The target is an arsenate reductase from Alphaproteobacteria: MQNTDVIIYHNPRCATSRNVVGLVRAMGYEPHIIEYLKTPPTPEMLLWLANRANVSIREFLRTKEPAYKKQGLDDETLPDDVIASKMHDYPELINRPIVVCPKGVQLCRPAEKVTNLLILPEE

The starting binder is a 123-residue nanobody: QVQLQESGGGLVQPGGSLRLSCAASGFTISNYWTNWVRQAPGEGREWVSSINPGGDSTYYADSVKGRFTIARDNVKNTLYLLMDSLKSDDTAVYYCARVEPGYSGGPATARSWGQGTQVTVSS

The predicted pose of the binder on its target:
Amino acid sequence: MQNTDVIIYHNPRCATSRNVVGLVRAMGYEPHIIEYLKTPPTPEMLLWLANRANVSIREFLRTKEPAYKKQGLDDETLPDDVIASKMHDYPELINRPIVVCPKGVQLCRPAEKVTNLLILPEE
Amino acid sequence: QVQLQESGGGLVQPGGSLRLSCAASGFTISNYWTNWVRQAPGEGREWVSSINPGGDSTYYADSVKGRFTIARDNVKNTLYLLMDSLKSDDTAVYYCARVEPGYSGGPATARSWGQGTQVTVSS
């Protein structure tokens, strides 16, 4: 019985993101890949991911991107829905990989964090 | 035909060391993600360590981090697990595995596996 769905918000140019895909496959799962740069998650999905991960949405920001300062995200007083909207409009701001499974949601940096979300299937 | 053959297990005292070997034939080991997985009596299979095809990224379960080292000899087409500071909790059958591309949610048996090698750590 195959009961675990794994979704990975992925950037193929990112070594950590590629390694998480490899680890998930090594653990016996075939992930559903979302290339978030091509198909950006909606602001509502980004808020849901952060809530499910039990973190501030700011934990999913790439603060080294030029868009971070250009879009005013260094203002710590911004509400989360504004931050999520900016991340949708400028998906390079989304840190990666974000892994979703029934157990939870996690930004898997470093890649080993994904092993805490998954168990090796017995069947 | 793809074959993996584990060796190097044995009986060892706590604090001891072992080197496990996994001789691969029928494929080039450096073209695949390869793993060590273990199964203790009465337990499910536990992921231990992985190495990516390039050999530049290695990953470890928290339970073995700092004590075990995955290594590979591409000339001999052989995967290794160097185990130091062994504990009784490390007692298990150890398997090496090649990750099958495109497989999702299957049991560990869906990967190419060796027969296993027994490691017993007892005082």
């Amino acid at each position: 019985m195959q009961n675990t769905d794994v979704i990975i918000y992925h950037n193929p140019r990112c070594a950590t993101s590629r390694n998480v895909v490899g680890l998930v496959r090594a653990m016996g799962y075939e992930p559903h890949i979302i290339e978030y740069l091509k198909t950006p998650p909606t602001p509502e999905m980004l808020l849901w991911l952060a809530n499910r991960a039990n973190v501030s949405i700011r934990e999913f920001l790439r603060t080294k991107e030029p868009a971070y300062k250009k879009q005013g995200l260094d203002d710590e007083t911004l509400p989360d829905d504004v931050i999520a909207s900016k991340m949708h409009d400028y998906p390079e701001l989304i840190n990666r990989p974000i892994v979703v499974c029934p157990k939870g949601v996690q930004l898997c940096r470093p890649a080993e964090k994904v092993t805490n979300l998954l168990i090796l299937p017995e069947e | 035909q793809v074959q993996l053959q584990e060796s190097g297990g044995g009986l060892v005292q706590p604090g001891g060391s072992l080197r496990l070997s996994c001789a691969a034939s029928g494929f080039t080991i450096s073209n695949y993600w390869t793993n060590w997985v273990r199964q203790a009596p009465g337990e499910g299979r536990e992921w231990v360590s992985s190495i990516n095809p390039g050999g530049d990224s290695t990953y470890y379960a928290d339970s073995v981090k700092g004590r075990f080292t995955i290594a590979r000899d591409n000339v001999k087409n052989t995967l290794y697990l160097l185990m130091d500071s062994l504990k009784s909790d490390d007692t298990a059958v150890y398997y090496c595995a090649r990750v099958e591309p495109g497989y999702s949610g299957g049991p560990a048996t869906a990967r190419s596996w060796g027969q296993g090698t027994q490691v017993t750590v007892s005082s």

Numbering runs sequentially along each chain, not by an antibody scheme. The site centres on helical stretches of the target around N19–A26 and A111–T115. From the binder's CDR1 loop, W33 lies across target N19, G22 and L23, while N35 hydrogen-bonds to the backbone of target A26. In CDR2, S57 and Y59 both hydrogen-bond to target N19, and Y59 also rests against target L23, A111 and E112. Framework W47 meets target L23 and T115, and V99 in CDR3 covers target R25 and A26.

Every structure here is a prediction, and every outcome is computed rather than measured.

## Candidate 1: R111→I

R111→I, in CDR3, leaves computed binding about level, so the starting design remains the incumbent, the best so far. The arginine has no consistent partner, and isoleucine only grazes target R25, A26 and G28, probably burying too little surface to matter.

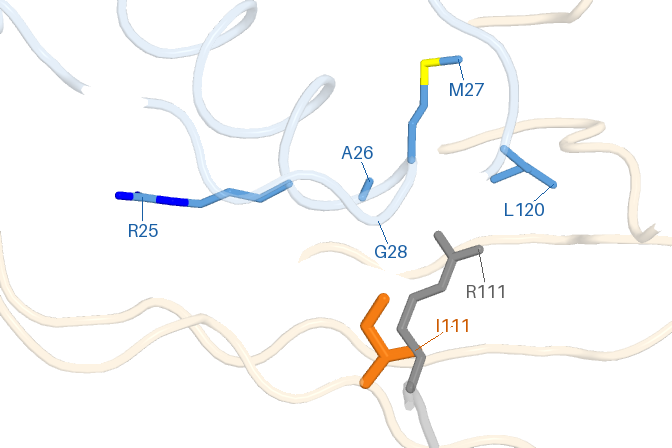
R111→I beside target R25, A26, M27, G28 and L120, with the old side chain gray, the new one orange and the target blue. Here and below, any dashes link polar atoms that lie close in one sampled model; the text follows the consensus of the predictions, so the two can differ.

## Candidate 2: Y103→K

Y103→K, also in CDR3, brings a predicted gain and is carried forward. The tyrosine brushes target E30, whereas lysine makes no lasting contact, and binder W47 loses its packing against target L23. Long-range attraction to the acidic E30 might help, but the contacts do not explain the gain.

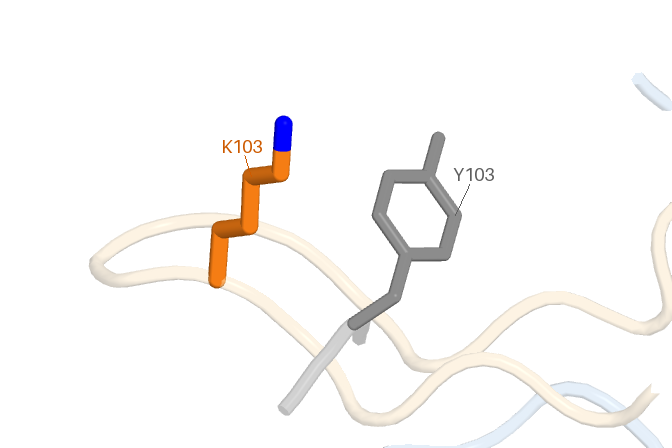
Y103→K, with the old binder laid onto the new pose and no target residue near enough to draw.

## Candidate 3: N31→D

With N31→D in CDR1, predicted affinity is essentially unchanged, and the incumbent stays. The substitution adds a negative charge with little change in shape, and neither residue engages the target.

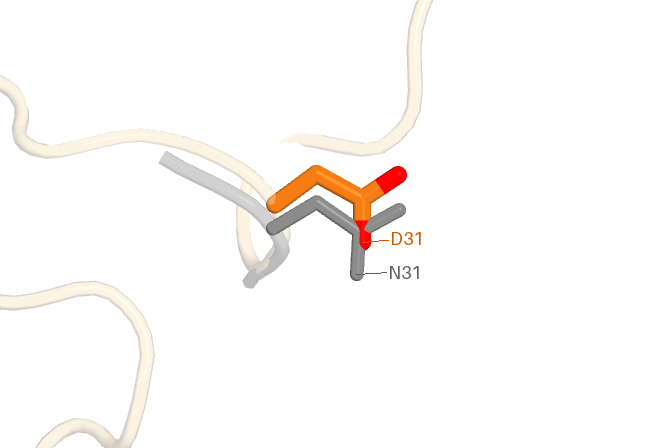
N31→D, with no target residue close enough to show.

## Candidate 4: T28→N/P107→R/T109→R

Computed binding goes up with T28→N/P107→R/T109→R, and all three substitutions join the incumbent. Binder position 28, in CDR1, has no steady contact before or after, and position 109 in CDR3 gives up a faint touch on target E123. Where P107 skimmed target G28 and E30, the longer arginine lies against target P121 and hydrogen-bonds to the backbone of E122.

Nearby, binder S104 gains a hydrogen bond to target H32, and the backbones of binder G105 and G106 bond to that of target E30. Removing a rigid proline may let CDR3 settle along the target, although no single substitution can take the credit.

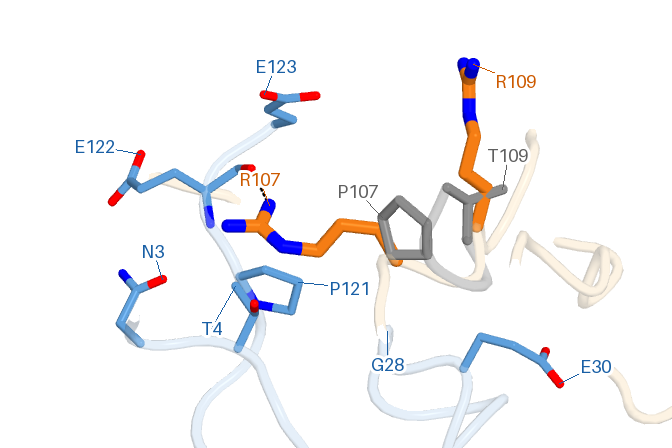
P107→R/T109→R with target G28, E30, P121, E122 and E123.

## Candidate 5: P101→M/G106→I/R107→K

P101→M/G106→I/R107→K, all in CDR3, produces a large predicted loss and is discarded. M101 lacks the proline's light contact with target E30, and I106 lacks the glycine's backbone bond to it. K107 merely brushes E30 instead of holding target P121 and E122. The hydrogen bonds from binder S104, G105 and A108 to target H32, E30 and G28, respectively, also disappear. Branched isoleucine may forbid a loop shape that glycine allows, but the three effects cannot be separated.

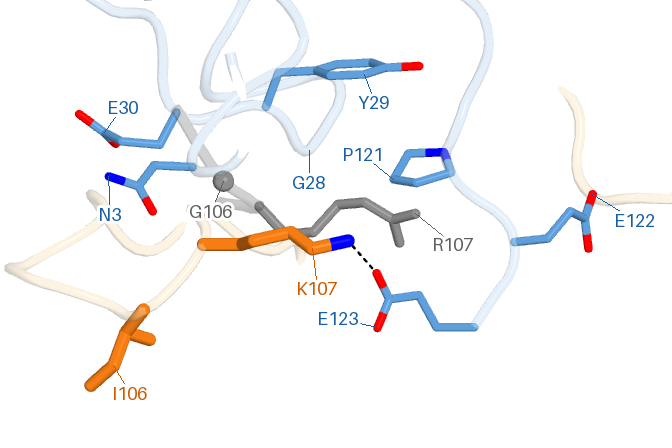
G106→I/R107→K with target G28, Y29, E30, P121 and E122.

## Candidate 6: N52→L/Y59→E/V99→W

Predicted affinity falls sharply with N52→L/Y59→E/V99→W, leaving the incumbent in place. The binder cannot be placed reliably, so only the old contacts offer clues. In CDR2, N52 sits at the edge of target N19, and glutamate at 59 would replace a well-packed ring with a negative charge beside target E112. In CDR3, tryptophan may be too large for valine's place against target R25 and A26. Any of these could contribute.

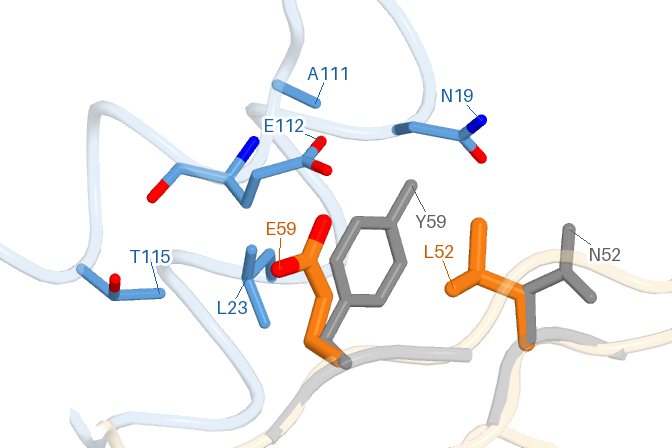
N52→L/Y59→E laid onto the earlier pose, with target N19, L23, A111, E112 and T115.

## Candidate 7: W33→M

W33→M, in CDR1, is predicted to weaken binding and is not kept. Methionine still meets target G22 and L23 but no longer covers N19. Elsewhere, binder N35 and S104 lose their hydrogen bonds to target A26 and H32, and binder W47 leaves target L120. The broad, rigid indole seems to seat the binder in a way that a flexible hydrophobic chain cannot.

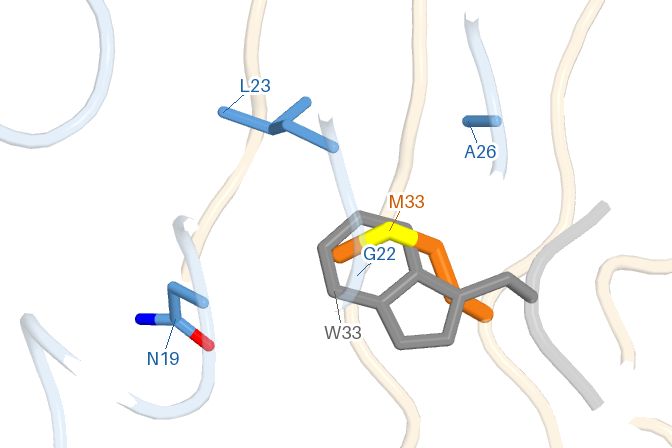
W33→M against target N19, G22, L23 and A26.

## Candidate 8: W33→T/G102→N/S104→R

W33→T/G102→N/S104→R is far inferior by the score, and the incumbent stands. No dependable pose emerges. Threonine is probably too small to cover the target helix as W33 does. In CDR3, the substitutions replace G102, whose backbone bonds to target E30, and S104, which bonds to target H32 and the backbone of P31. Larger residues may crowd this loop, though the cause is not isolated.

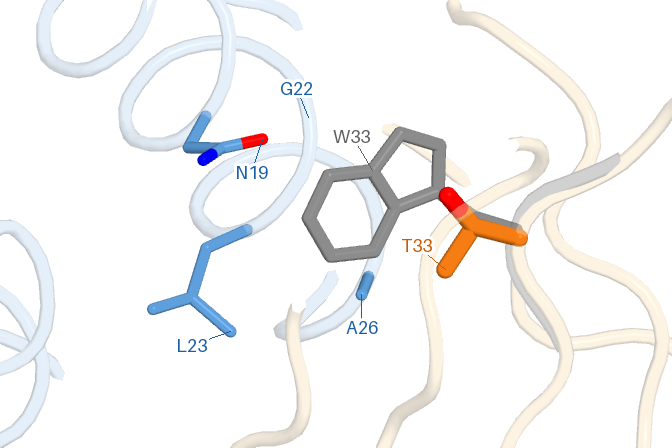
W33→T laid onto the earlier pose, with target N19, G22, L23 and A26.

## Candidate 9: N35→F

Computed binding goes down steeply with N35→F in CDR1, so the asparagine stays. Phenylalanine presses against target A26, but its ring cannot replace the amide's hydrogen bond to that backbone. In CDR3, G102 and G105 lose their bonds to target E30, and S104 its bond to target H32. Binder R109 gains a backbone bond to target G28 but also lies against the like-charged target R25. The extra bulk appears to displace the neighbouring loop.

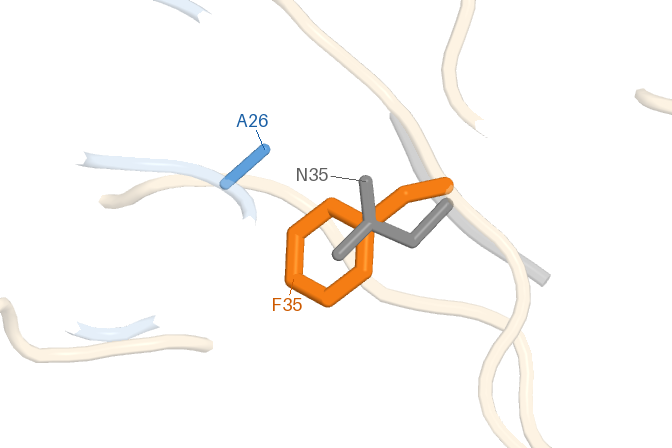
N35→F next to target A26.

## Candidate 10: W33→L/S104→E/R107→Y

W33→L/S104→E/R107→Y gives a large predicted loss and is set aside. The binder shifts, with L33 touching target A26 instead of N19, G22 and L23. Neither E104 nor Y107 finds a stable partner in place of the old CDR3 bonds. Binder S57 also loses its bond to target N19, and Y59 its packing against target A111 and E112. Altering CDR1 and CDR3 together plausibly removes too much support for the original pose.

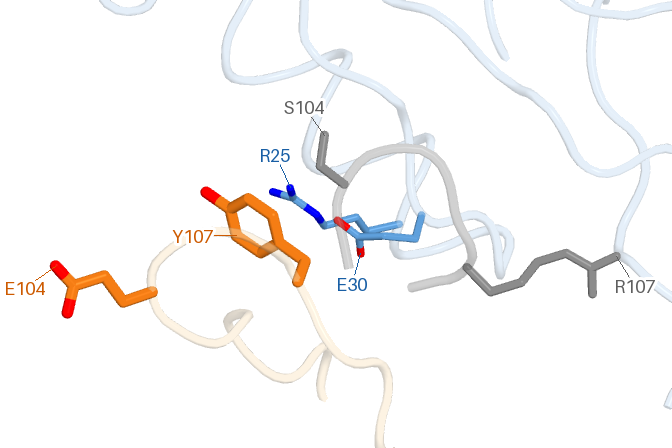
S104→E/R107→Y near target R25 and E30, with the old binder laid onto the new pose.

## Candidate 11: N31→D

N31→D is tried again, and this time predicted affinity rises, making it part of the incumbent. As before, neither residue holds a contact with the target. The binder now carries T28→N/P107→R/T109→R, so an acid might offset the added positive charge, but the contacts offer no explanation, and variation between predictions is also possible.

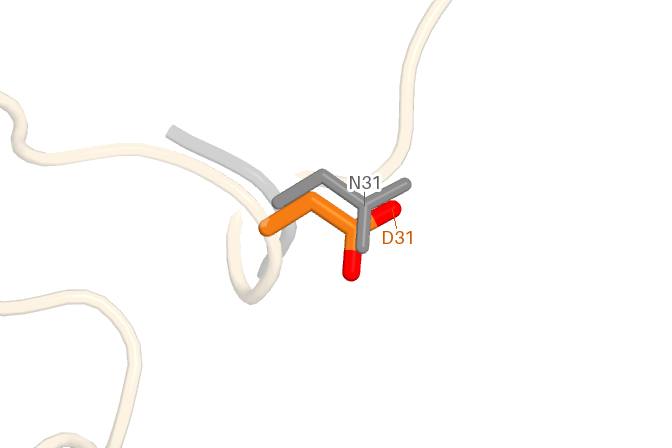
N31→D, with no target residue within drawing distance.

## Candidate 12: N52→L

On its own, N52→L in CDR2 is predicted to weaken binding greatly, and it is dropped. Both side chains only graze target N19. Binder S57 loses its hydrogen bond to N19, while binder W47 regains target L23. These changes look small for such a loss; perhaps the polar asparagine helps shape CDR2 in a way leucine cannot.

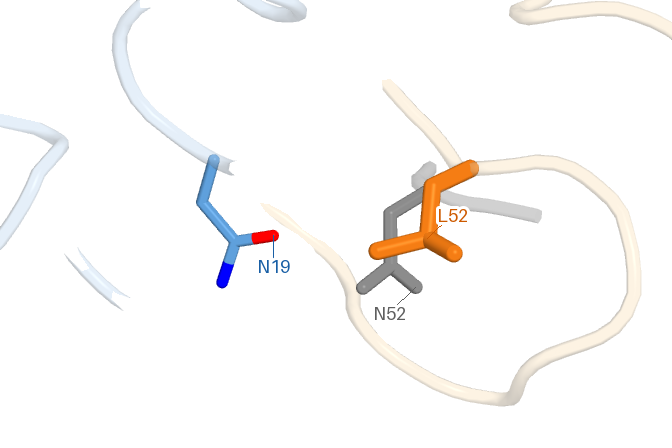
N52→L beside target N19.

## Candidate 13: S57→A

S57→A, in CDR2, is about even by the score, so the incumbent keeps its serine. Without the hydroxyl, the hydrogen bond to target N19 becomes a faint touch. That bond therefore seems dispensable, and its loss alone is unlikely to explain the N52→L result.

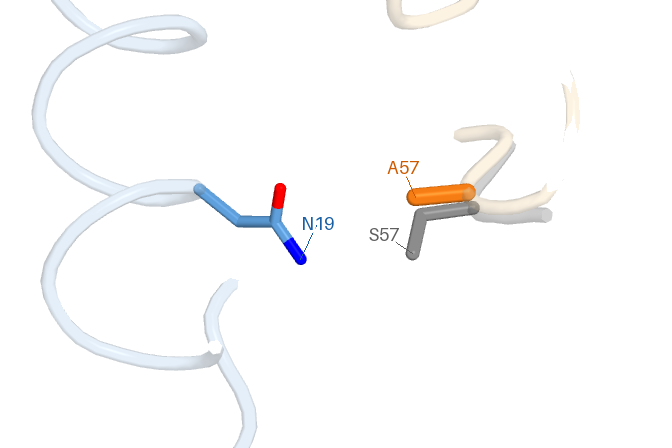
S57→A beside target N19.

## Candidate 14: P101→L/R107→Y/A108→P

With P101→L/R107→Y/A108→P in CDR3, predicted affinity falls far below that of the incumbent, which is retained. L101 loses proline's packing against target R25. R107 by now touches the target only lightly, and tyrosine makes no steady contact. P108 rests against target Y29 and E30 but lacks alanine's backbone bond to target G28. Binder G102, G105 and S104 also lose their bonds to target E30 and H32. Proline has no backbone NH and restricts the chain, which could disrupt this pairing, though the other substitutions may share the blame.

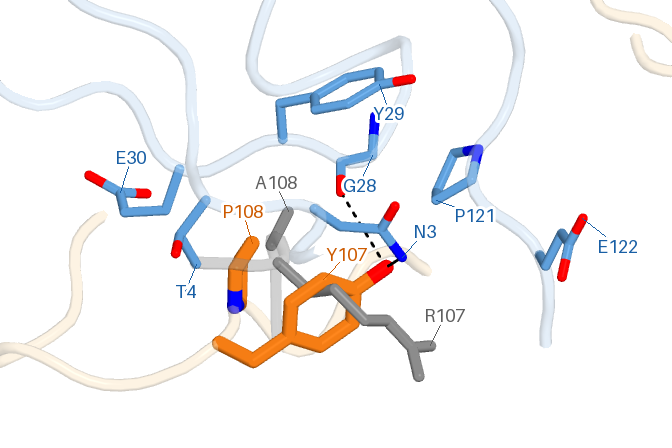
R107→Y/A108→P with target G28, Y29, E30, P121 and E122.

## Candidate 15: R111→Y

Computed binding goes down with R111→Y in CDR3, and the substitution is not adopted. Unlike the unengaged arginine, tyrosine hydrogen-bonds to the backbone of target A26, M27 and G28. Binder W33 also reaches target A26, and binder R107 meets target T4 and forms a salt bridge with D5. However, binder N35, G102 and S104 lose their bonds to target A26, E30 and H32. The new contacts apparently fail to repay those they displace, a trade not seen with isoleucine here.

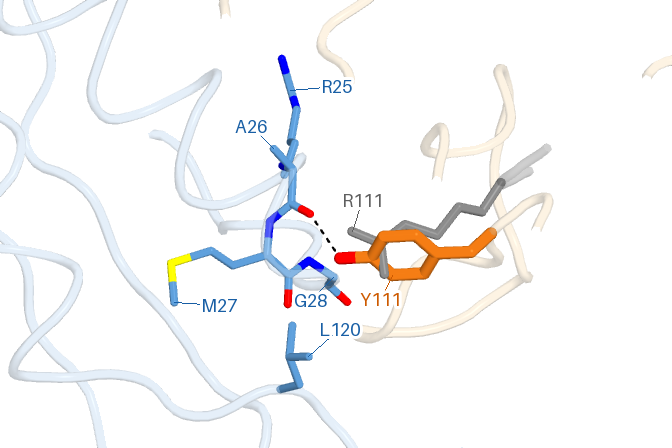
R111→Y beside target R25, A26, M27, G28 and L120.

## The resulting design

The best design is candidate 11, which carries T28→N/N31→D/Y103→K/P107→R/T109→R and shows a large predicted gain over the start, with a confidently modelled interface.

Its sequence is: QVQLQESGGGLVQPGGSLRLSCAASGFNISDYWTNWVRQAPGEGREWVSSINPGGDSTYYADSVKGRFTIARDNVKNTLYLLMDSLKSDDTAVYYCARVEPGKSGGRARARSWGQGTQVTVSS

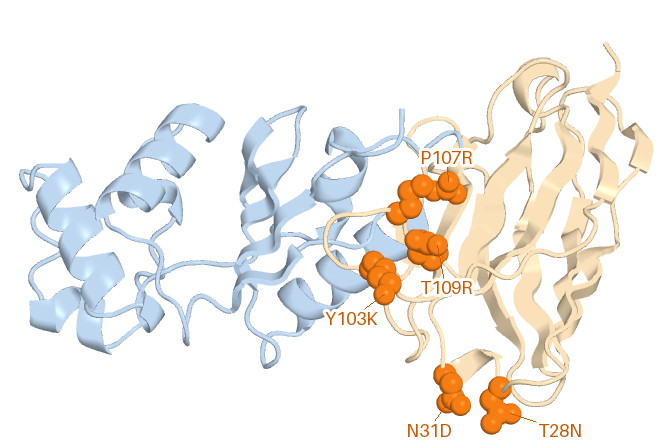
The whole final complex, with the target pale blue, the binder pale orange and side chains that differ from the start as orange spheres.

Against the target's helices, the predictions favor broad aromatic side chains: binder W33 over target N19, G22 and L23, and binder Y59 bonding to N19 while covering L23, A111 and E112. Hydrophobic binder residues extend this surface, with V99 and P101 at target R25, W47 at target M27, T115 and L120, and V37 at L120. Of these, only W33 is varied alone. Asparagine is favored over the bulkier hydrophobic residues tried at binder positions 35 and 52, whereas 57 tolerates alanine.

Along target G28–H32, the predictions favor small CDR3 residues: G102, G105 and G106 offering their backbones to target E30, S104 bonding to target H32, and A108 pairing with target G28. The favored charged substitutions lie at the rim or outside the interface. The changes to avoid, by these predictions, are shrinking binder W33, adding bulk or rigidity at those small CDR3 positions, and gaining new contacts at the expense of the hydrogen bonds to target A26, E30 and H32.